# Side-chain swaps in a minibinder for an Elizabethkingia protein

The target is a T9SS sorting signal type C domain-containing protein from Elizabethkingia.

Target sequence: MTPIGNYYVNLQVSDPRFKLKSVTIYAIIGKPIIKLDNINLSMVKLPTEQLKPGKYLIKYTLSNNINQVMQLIRE

Starting binder sequence: SFKFELRFEYLFPVSDDEEGPLETVIILRGDQILRIELFKLKNGKVRLMLYAYRVDDNGEEVKEELMPPRDFDSEEEGYRAFDEVMDSL

In silico complex, binder last:
């Protein structure tokens, strides 16, 4: 039986050429609710356990200034 | 308090056949994390993938492929299939 427990989502960049520069979590309406700035790491722990159920956007910027967006759904 | 840290890795595409992600959705569902992704391929096609991440009985993180990856000739076809999978989850 798989235990039920808290977990984190770790965002990791596997390409060694790049690091995470910033990560922002927005509510679905686009208001930022969590901002991680001035990062120079290949991996960060997202504090997703504190989010209420709902839909969120995660925007991250790589060290080459490429931005990527993904959707996070907390059920 | 945590018993496990479930680690989900977002991988920047580094394989020869991948160009980059078009759409990624992460779903936090009870004791697992679901990842549905649509990727642009270097050959111009689009690939749809669905994975589940969980912790097994030994405390090991497990990545499961919930459907075979599917390739489509166009972004439109890929996004349509992506939406159908999202509706089914």
């Amino acid at each position: 039986m798989t235990p039920i427990g808290n977990y984190y989502v770790n965002l990791q960049v596997s390409d060694p050429r790049f690091k995470l520069k910033s990560v922002t979590i927005y509510a679905i309406i686009g208001k930022p609710i969590i901002k991680l700035d001035n990062i120079n790491l290949s991996m960060v722990k997202l504090p997703t356990e504190q989010l209420k159920p709902g839909k969120y956007l995660i925007k991250y910027t790589l060290s080459n200034n490429i931005n990527q967006v993904m959707q996070l759904i907390r059920e | 308090s945590f018993k496990f840290e479930l680690r989900f890795e977002y991988l920047f595409p580094v394989s020869d056949d991948e160009e980059g992600p078009l759409e990624t959705v992460i779903i936090l569902r009870g004791d697992q994390i679901l990842r549905i992704e649509l990727f642009k391929l270097k050959n111009g096609k689009v690939r749809l993938m669905l994975y589940a991440y969980r912790v097994d009985d030994n405390g090991e993180e497990v990545k499961e492929e919930l459907m075979p990856p599917r390739d489509f000739d166009s972004e439109e076809e890929g996004y349509r299939a992506f939406d159908e999978v999202m509706d089914s989850l």

All structures and binding effects described here are computed, and none has been measured.

## 1. Binder positions 9 and 26

Tyrosine in place of Glu9, with glutamate in place of Ile26, is expected to hurt greatly. No reliable complex emerges. In the parent sequence, Glu9 only grazes the target, whereas Ile26 rests against target Leu72 and makes backbone hydrogen bonds to Gln71 and Ile73. A charge probably suits this greasy strand pairing poorly.

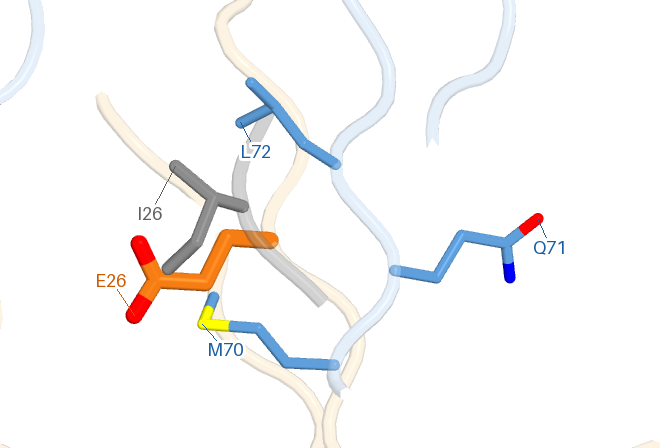
Glutamate in place of Ile26 near target Met70, Gln71 and Leu72, with the old side chain gray, the new one orange and the target's residues blue. In every panel, a dashed line is a polar contact in that particular model; the text goes by what most predictions agree on, which may be fewer bonds.

## 2. Binder positions 1, 26 and 57

Asparagine in place of Ser1, aspartate in place of Ile26 and glutamate in place of Asp57 are together predicted to be harmful. Positions 1 and 57 hardly engage the target. Asp26 keeps the backbone bonds but touches target Met70 instead of Leu72, suggesting that strand pairing cannot substitute for hydrophobic packing.

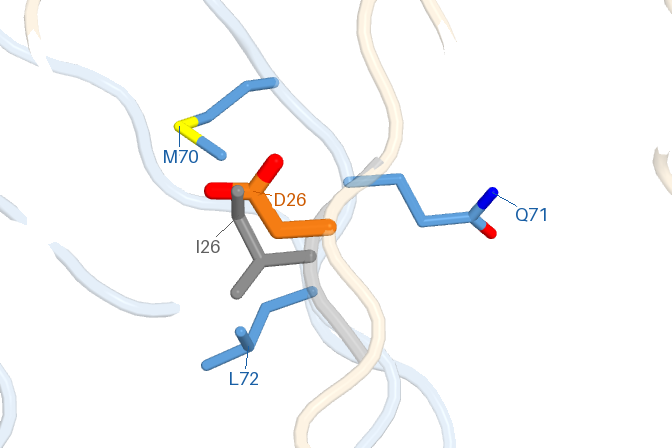
Aspartate in place of Ile26 near target Met70, Gln71 and Leu72.

## 3. Binder positions 2, 12 and 27

This variant has isoleucine in place of Phe2, valine in place of Phe12 and leucine in place of Ile27, and is predicted to be harmless, with no clear gain. Position 2 releases target Tyr7. Position 12 trades target Leu62 for Tyr60 and a backbone bond to Gln12, while Leu27 preserves the old contacts. Gains and losses may cancel.

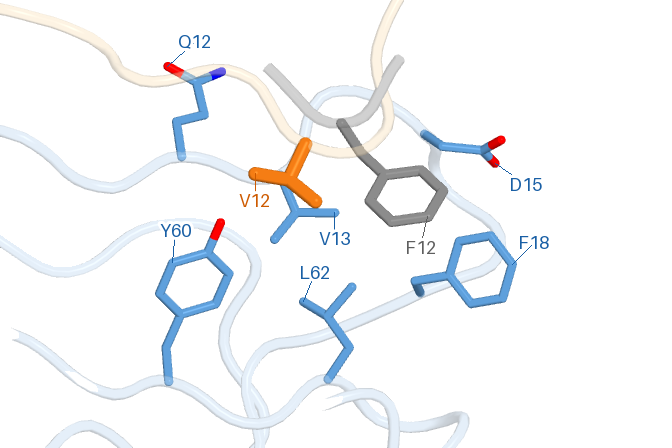
Valine in place of Phe12 among target Gln12, Phe18, Tyr60 and Leu62.

## 4. Binder positions 7 and 25

Glutamine in place of Arg7 and asparagine in place of Val25 are expected to hurt badly. The binding mode becomes uncertain. Arg7 normally lies against target Asn10, and Val25 against Gln71 and Ile73. Asparagine is more polar than valine and favors strands less, though either swap could be responsible.

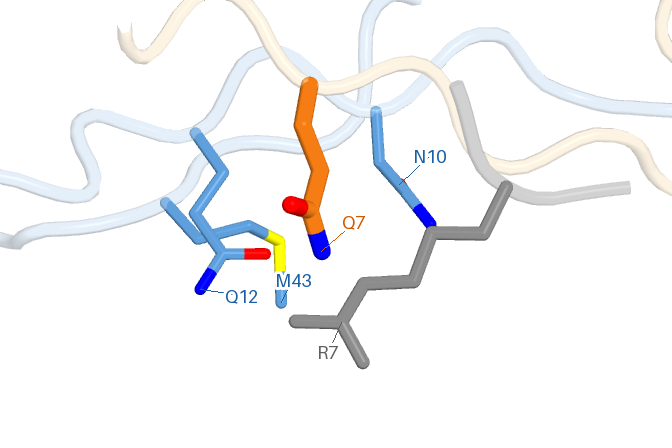
Glutamine in place of Arg7, overlaid on the parent pose near target Asn10, Gln12 and Met43.

## 5. Binder positions 8, 28 and 57

With valine in place of Phe8, alanine in place of Leu28 and serine in place of Asp57, the changes are predicted to be harmful. Position 8 loses target Val9. Ala28 retains backbone bonds to target Ile73 and Glu75 but gives up packing against Tyr7, Thr48, Leu72 and Arg74. Both smaller side chains probably leave gaps, while position 57 remains uninvolved.

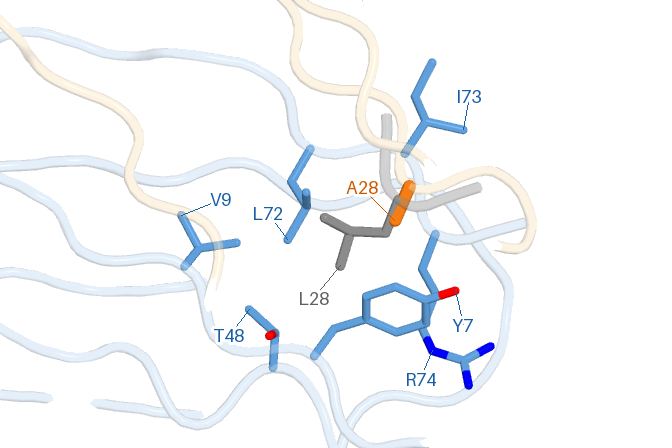
Alanine in place of Leu28 among target Tyr7, Thr48, Leu72 and Arg74.

## 6. Binder positions 5 and 26

A large penalty is expected from arginine in place of Glu5 and threonine in place of Ile26. The binder finds no dependable placement. The parent's Glu5 lies against target Tyr8 and hydrogen-bonds to Asn10, an arrangement that a longer, positive side chain may disrupt. Threonine keeps isoleucine's branching but offers target Leu72 less nonpolar surface.

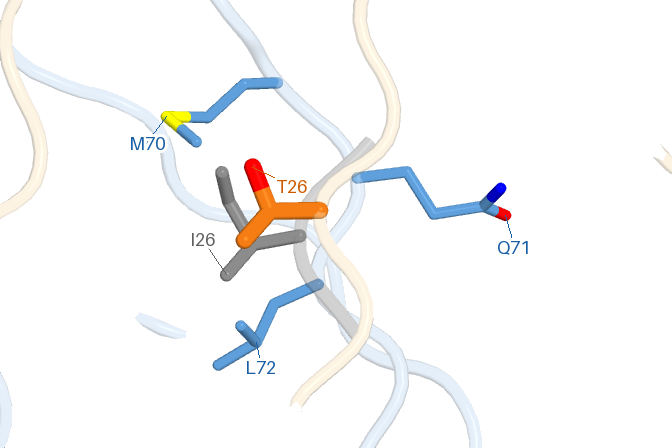
Threonine in place of Ile26 near target Met70, Gln71 and Leu72.

## 7. Binder positions 2, 27 and 28

Leucine in place of Phe2, arginine in place of Ile27 and isoleucine in place of Leu28 are expected to hurt. Arg27 adds a salt bridge to target Glu75, but positions 2 and 28 both lose target Tyr7. The new charge pair may not repay the lost packing.

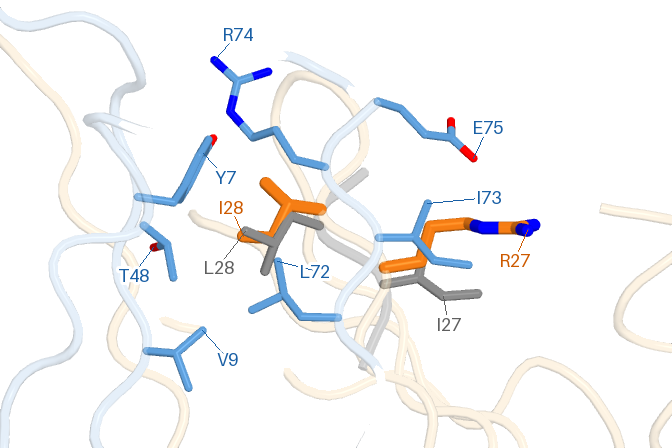
Isoleucine in place of Leu28 and arginine in place of Ile27 near target Tyr7, Leu72, Ile73 and Glu75.

## 8. Binder positions 4, 8 and 31

Combining tryptophan in place of Phe4, asparagine in place of Phe8 and alanine in place of Asp31 is predicted to be harmful. The binder shifts. Trp4 gains target Tyr7 and backbone bonds to Tyr8 and Asn10, and Ala31 meets Ile4. Asn8 hydrogen-bonds to target Gln12 and Tyr60 but abandons Val9, while binder Tyr10 stops packing against Tyr60. Again, polar gains seem insufficient.

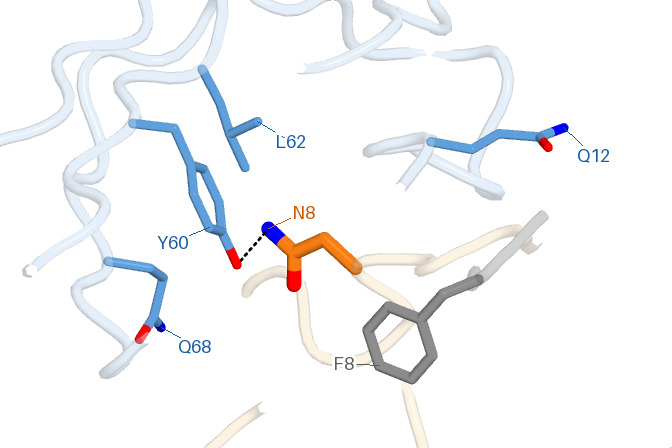
Asparagine in place of Phe8 near target Gln12, Tyr60, Leu62 and Gln68, with the old binder overlaid on the new pose.

## 9. Binder positions 5 and 27

Arginine in place of Glu5, now with proline in place of Ile27, is expected to hurt severely. No trustworthy complex forms. Besides the charge reversal beside target Asn10, proline removes a backbone NH and probably distorts the strand where Ile27 meets target Ile73 and Glu75.

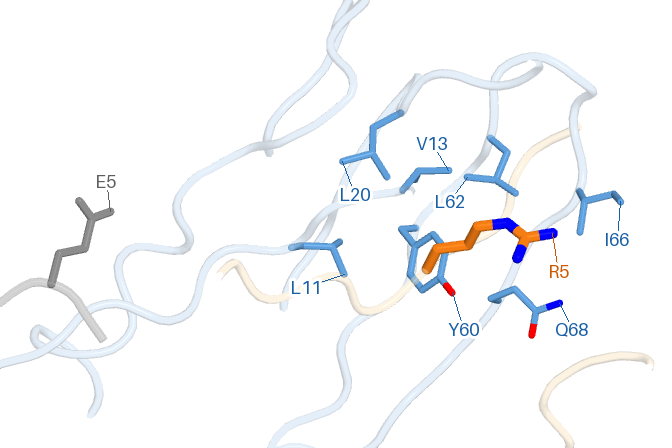
Arginine in place of Glu5, overlaid on the parent pose, with target Leu11, Val13, Tyr60 and Leu62 drawn.

## 10. Binder positions 5, 24 and 25

The variant with arginine in place of Glu5, isoleucine in place of Thr24 and histidine in place of Val25 is predicted to be very harmful. Its placement is unresolved. Thr24 and Val25 normally line target Met70, Gln71 and Ile73, where bulkier residues might fit poorly, but the recurring Arg5 is also suspect.

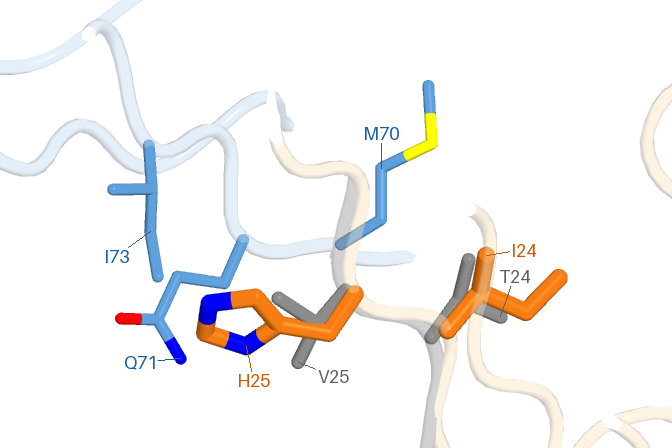
Histidine in place of Val25 and isoleucine in place of Thr24, overlaid on the parent pose near target Met70, Gln71 and Ile73.

## 11. Binder positions 9, 26 and 31

Aspartate in place of Glu9, with lysine in place of both Ile26 and Asp31, is expected to hurt greatly. No convincing binding mode remains. Glu9 and Asp31 only skim the target, so suspicion falls on position 26, where neither sign of charge appears welcome beside target Leu72.

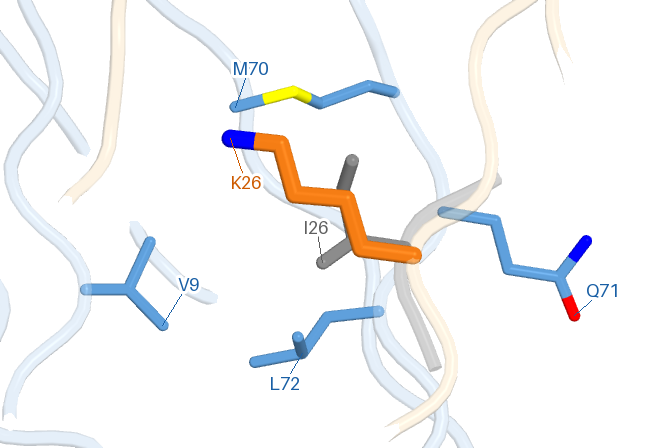
Lysine in place of Ile26 near target Val9, Met70, Gln71 and Leu72.

## 12. Binder positions 6 and 24

Phenylalanine in place of Leu6 and glutamine in place of Thr24 are predicted to be harmless, leaving binding about level. Phe6 exchanges packing on target Tyr7 for a backbone bond to Asn10. Gln24 leaves target Met70 and hydrogen-bonds to Tyr60, while binder Ile26 picks up Met70. The parent sequence stays unchanged.

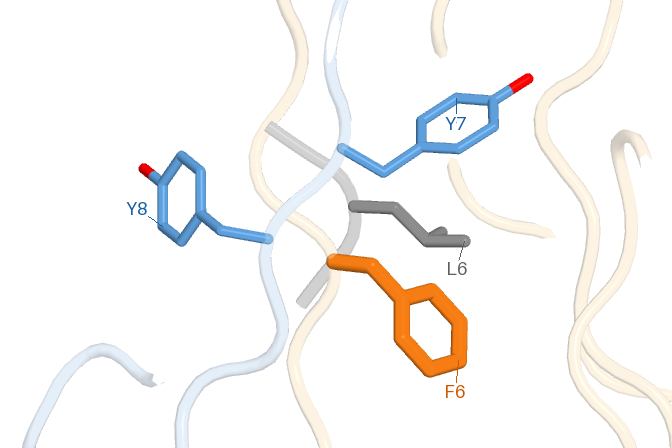
Phenylalanine in place of Leu6 beside target Tyr7 and Tyr8.

## 13. Binder positions 10, 12 and 31

Leucine in place of Tyr10, isoleucine in place of Phe12 and tyrosine in place of Asp31 are expected to help. Leu10 loses target Leu11 and the hydrogen bond to Tyr60, but still packs on that ring and gains a backbone bond to Gln12. Ile12 adds target Phe18 to its Leu62 contact, while Tyr31 stays peripheral. Aliphatic side chains may settle this loop more closely. All three swaps enter the parent sequence.

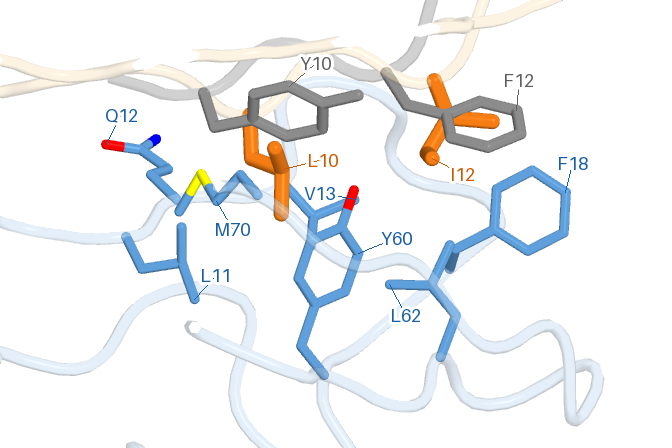
Leucine in place of Tyr10 and isoleucine in place of Phe12 among target Gln12, Phe18, Tyr60 and Leu62.

## 14. Binder positions 8 and 10

Isoleucine in place of Phe8, with alanine in place of Leu10, is predicted to be very helpful. The binder shifts, and both positions keep their backbone bonds. Ile8 now packs against target Val9 and Leu11, and Ala10 reaches Leu11 and Val13 as well as Tyr60. Binder Phe4 gains a backbone bond to target Tyr8. Less bulk plausibly lets the chains nest together, although neither swap can be credited alone. Both join the parent sequence.

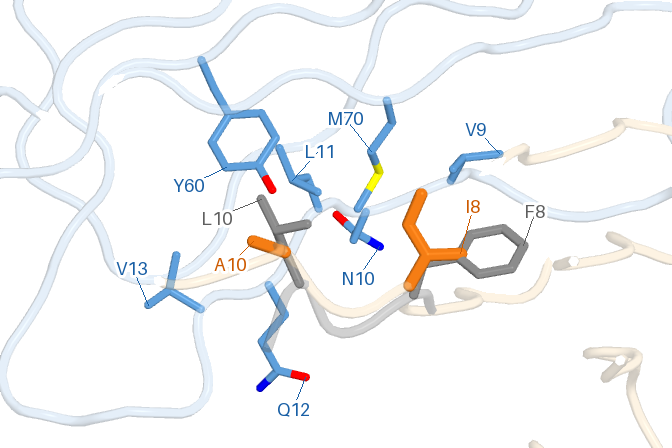
Alanine in place of Leu10 and isoleucine in place of Phe8 among target Val9, Leu11, Val13 and Tyr60.

## 15. Binder positions 6, 23 and 26

On this new parent, glutamine in place of Leu6, arginine in place of Glu23 and glutamate in place of Ile26 are expected to hurt badly. Gln6 loses target Tyr7 and the backbone bond to Tyr8, Glu26 loses Leu72, and Arg23 makes no lasting contact. Hydrogen bonds gained elsewhere apparently cannot replace the nonpolar packing.

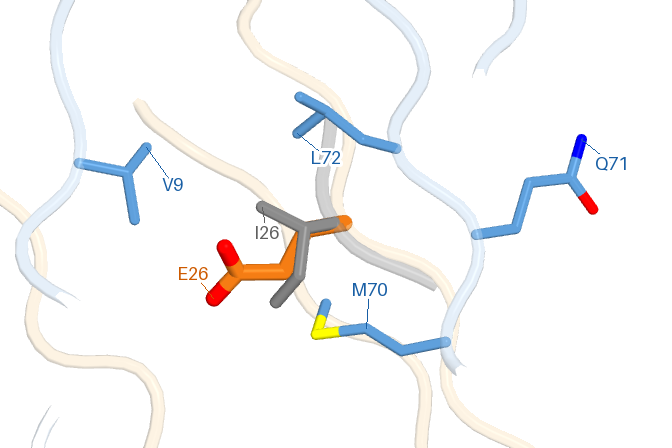
Glutamate in place of Ile26 near target Val9, Met70, Gln71 and Leu72.

## 16. Binder positions 5, 10 and 28

Lysine in place of Glu5, valine in place of Ala10 and phenylalanine in place of Leu28 are predicted to be strongly harmful. Lys5 loses target Tyr8 and the hydrogen bond to Asn10. Val10 loses target Val13, perhaps by holding the loop away. Phe28 trades target Ile4 for Tyr7 and Val9, which does not itself explain the decline.

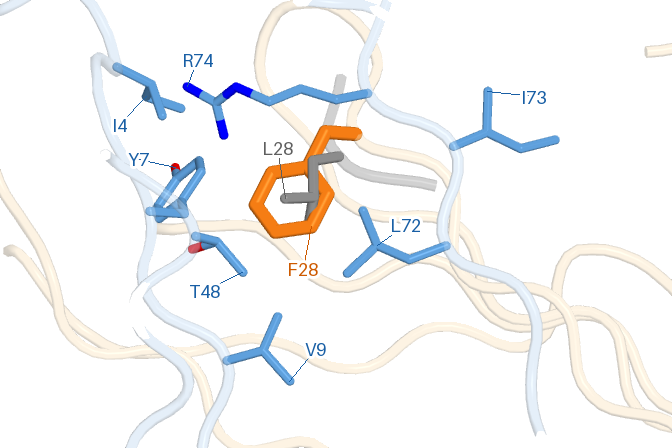
Phenylalanine in place of Leu28 among target Ile4, Tyr7, Val9 and Leu72.

## What the predictions favor

Variant 14 is the best overall, with a confidently modelled interface and far better predicted binding than the start. It carries Ile8, Ala10, Ile12 and Tyr31.

Final binder sequence: SFKFELRIEALIPVSDDEEGPLETVIILRGYQILRIELFKLKNGKVRLMLYAYRVDDNGEEVKEELMPPRDFDSEEEGYRAFDEVMDSL

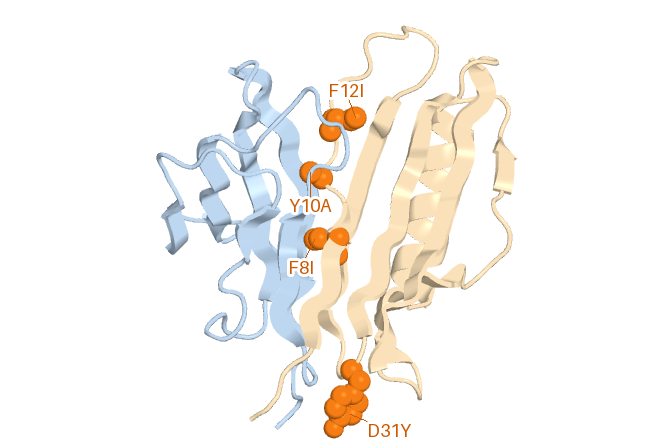
The final complex, with the target pale blue, the binder pale orange and side chains that differ from the start as orange spheres.

The predictions favor a binder that pairs with two target strands, using positions 4 to 10 along target Asn6 to Gln12, and positions 24 to 28 along Gln71 to Glu75. Nonpolar side chains support this pairing: binder Ile8 against target Val9 and Leu11, Ile26 against Met70 and Leu72, and Leu28 against Thr48, Leu72 and Arg74. The binder's loop appears to do best with a small Ala10 near target Tyr60 and an aliphatic Ile12 near Phe18. Binder Glu5 supplies a hydrogen bond to target Asn10, and Arg29 a salt bridge to Glu75.

Because swaps always come in groups, individual preferences remain inferences. The predictions argue against positive charge at binder position 5, polar or charged residues at 25 and 26, proline at 27, replacing Leu28, and giving up hydrophobic packing for extra polar contacts.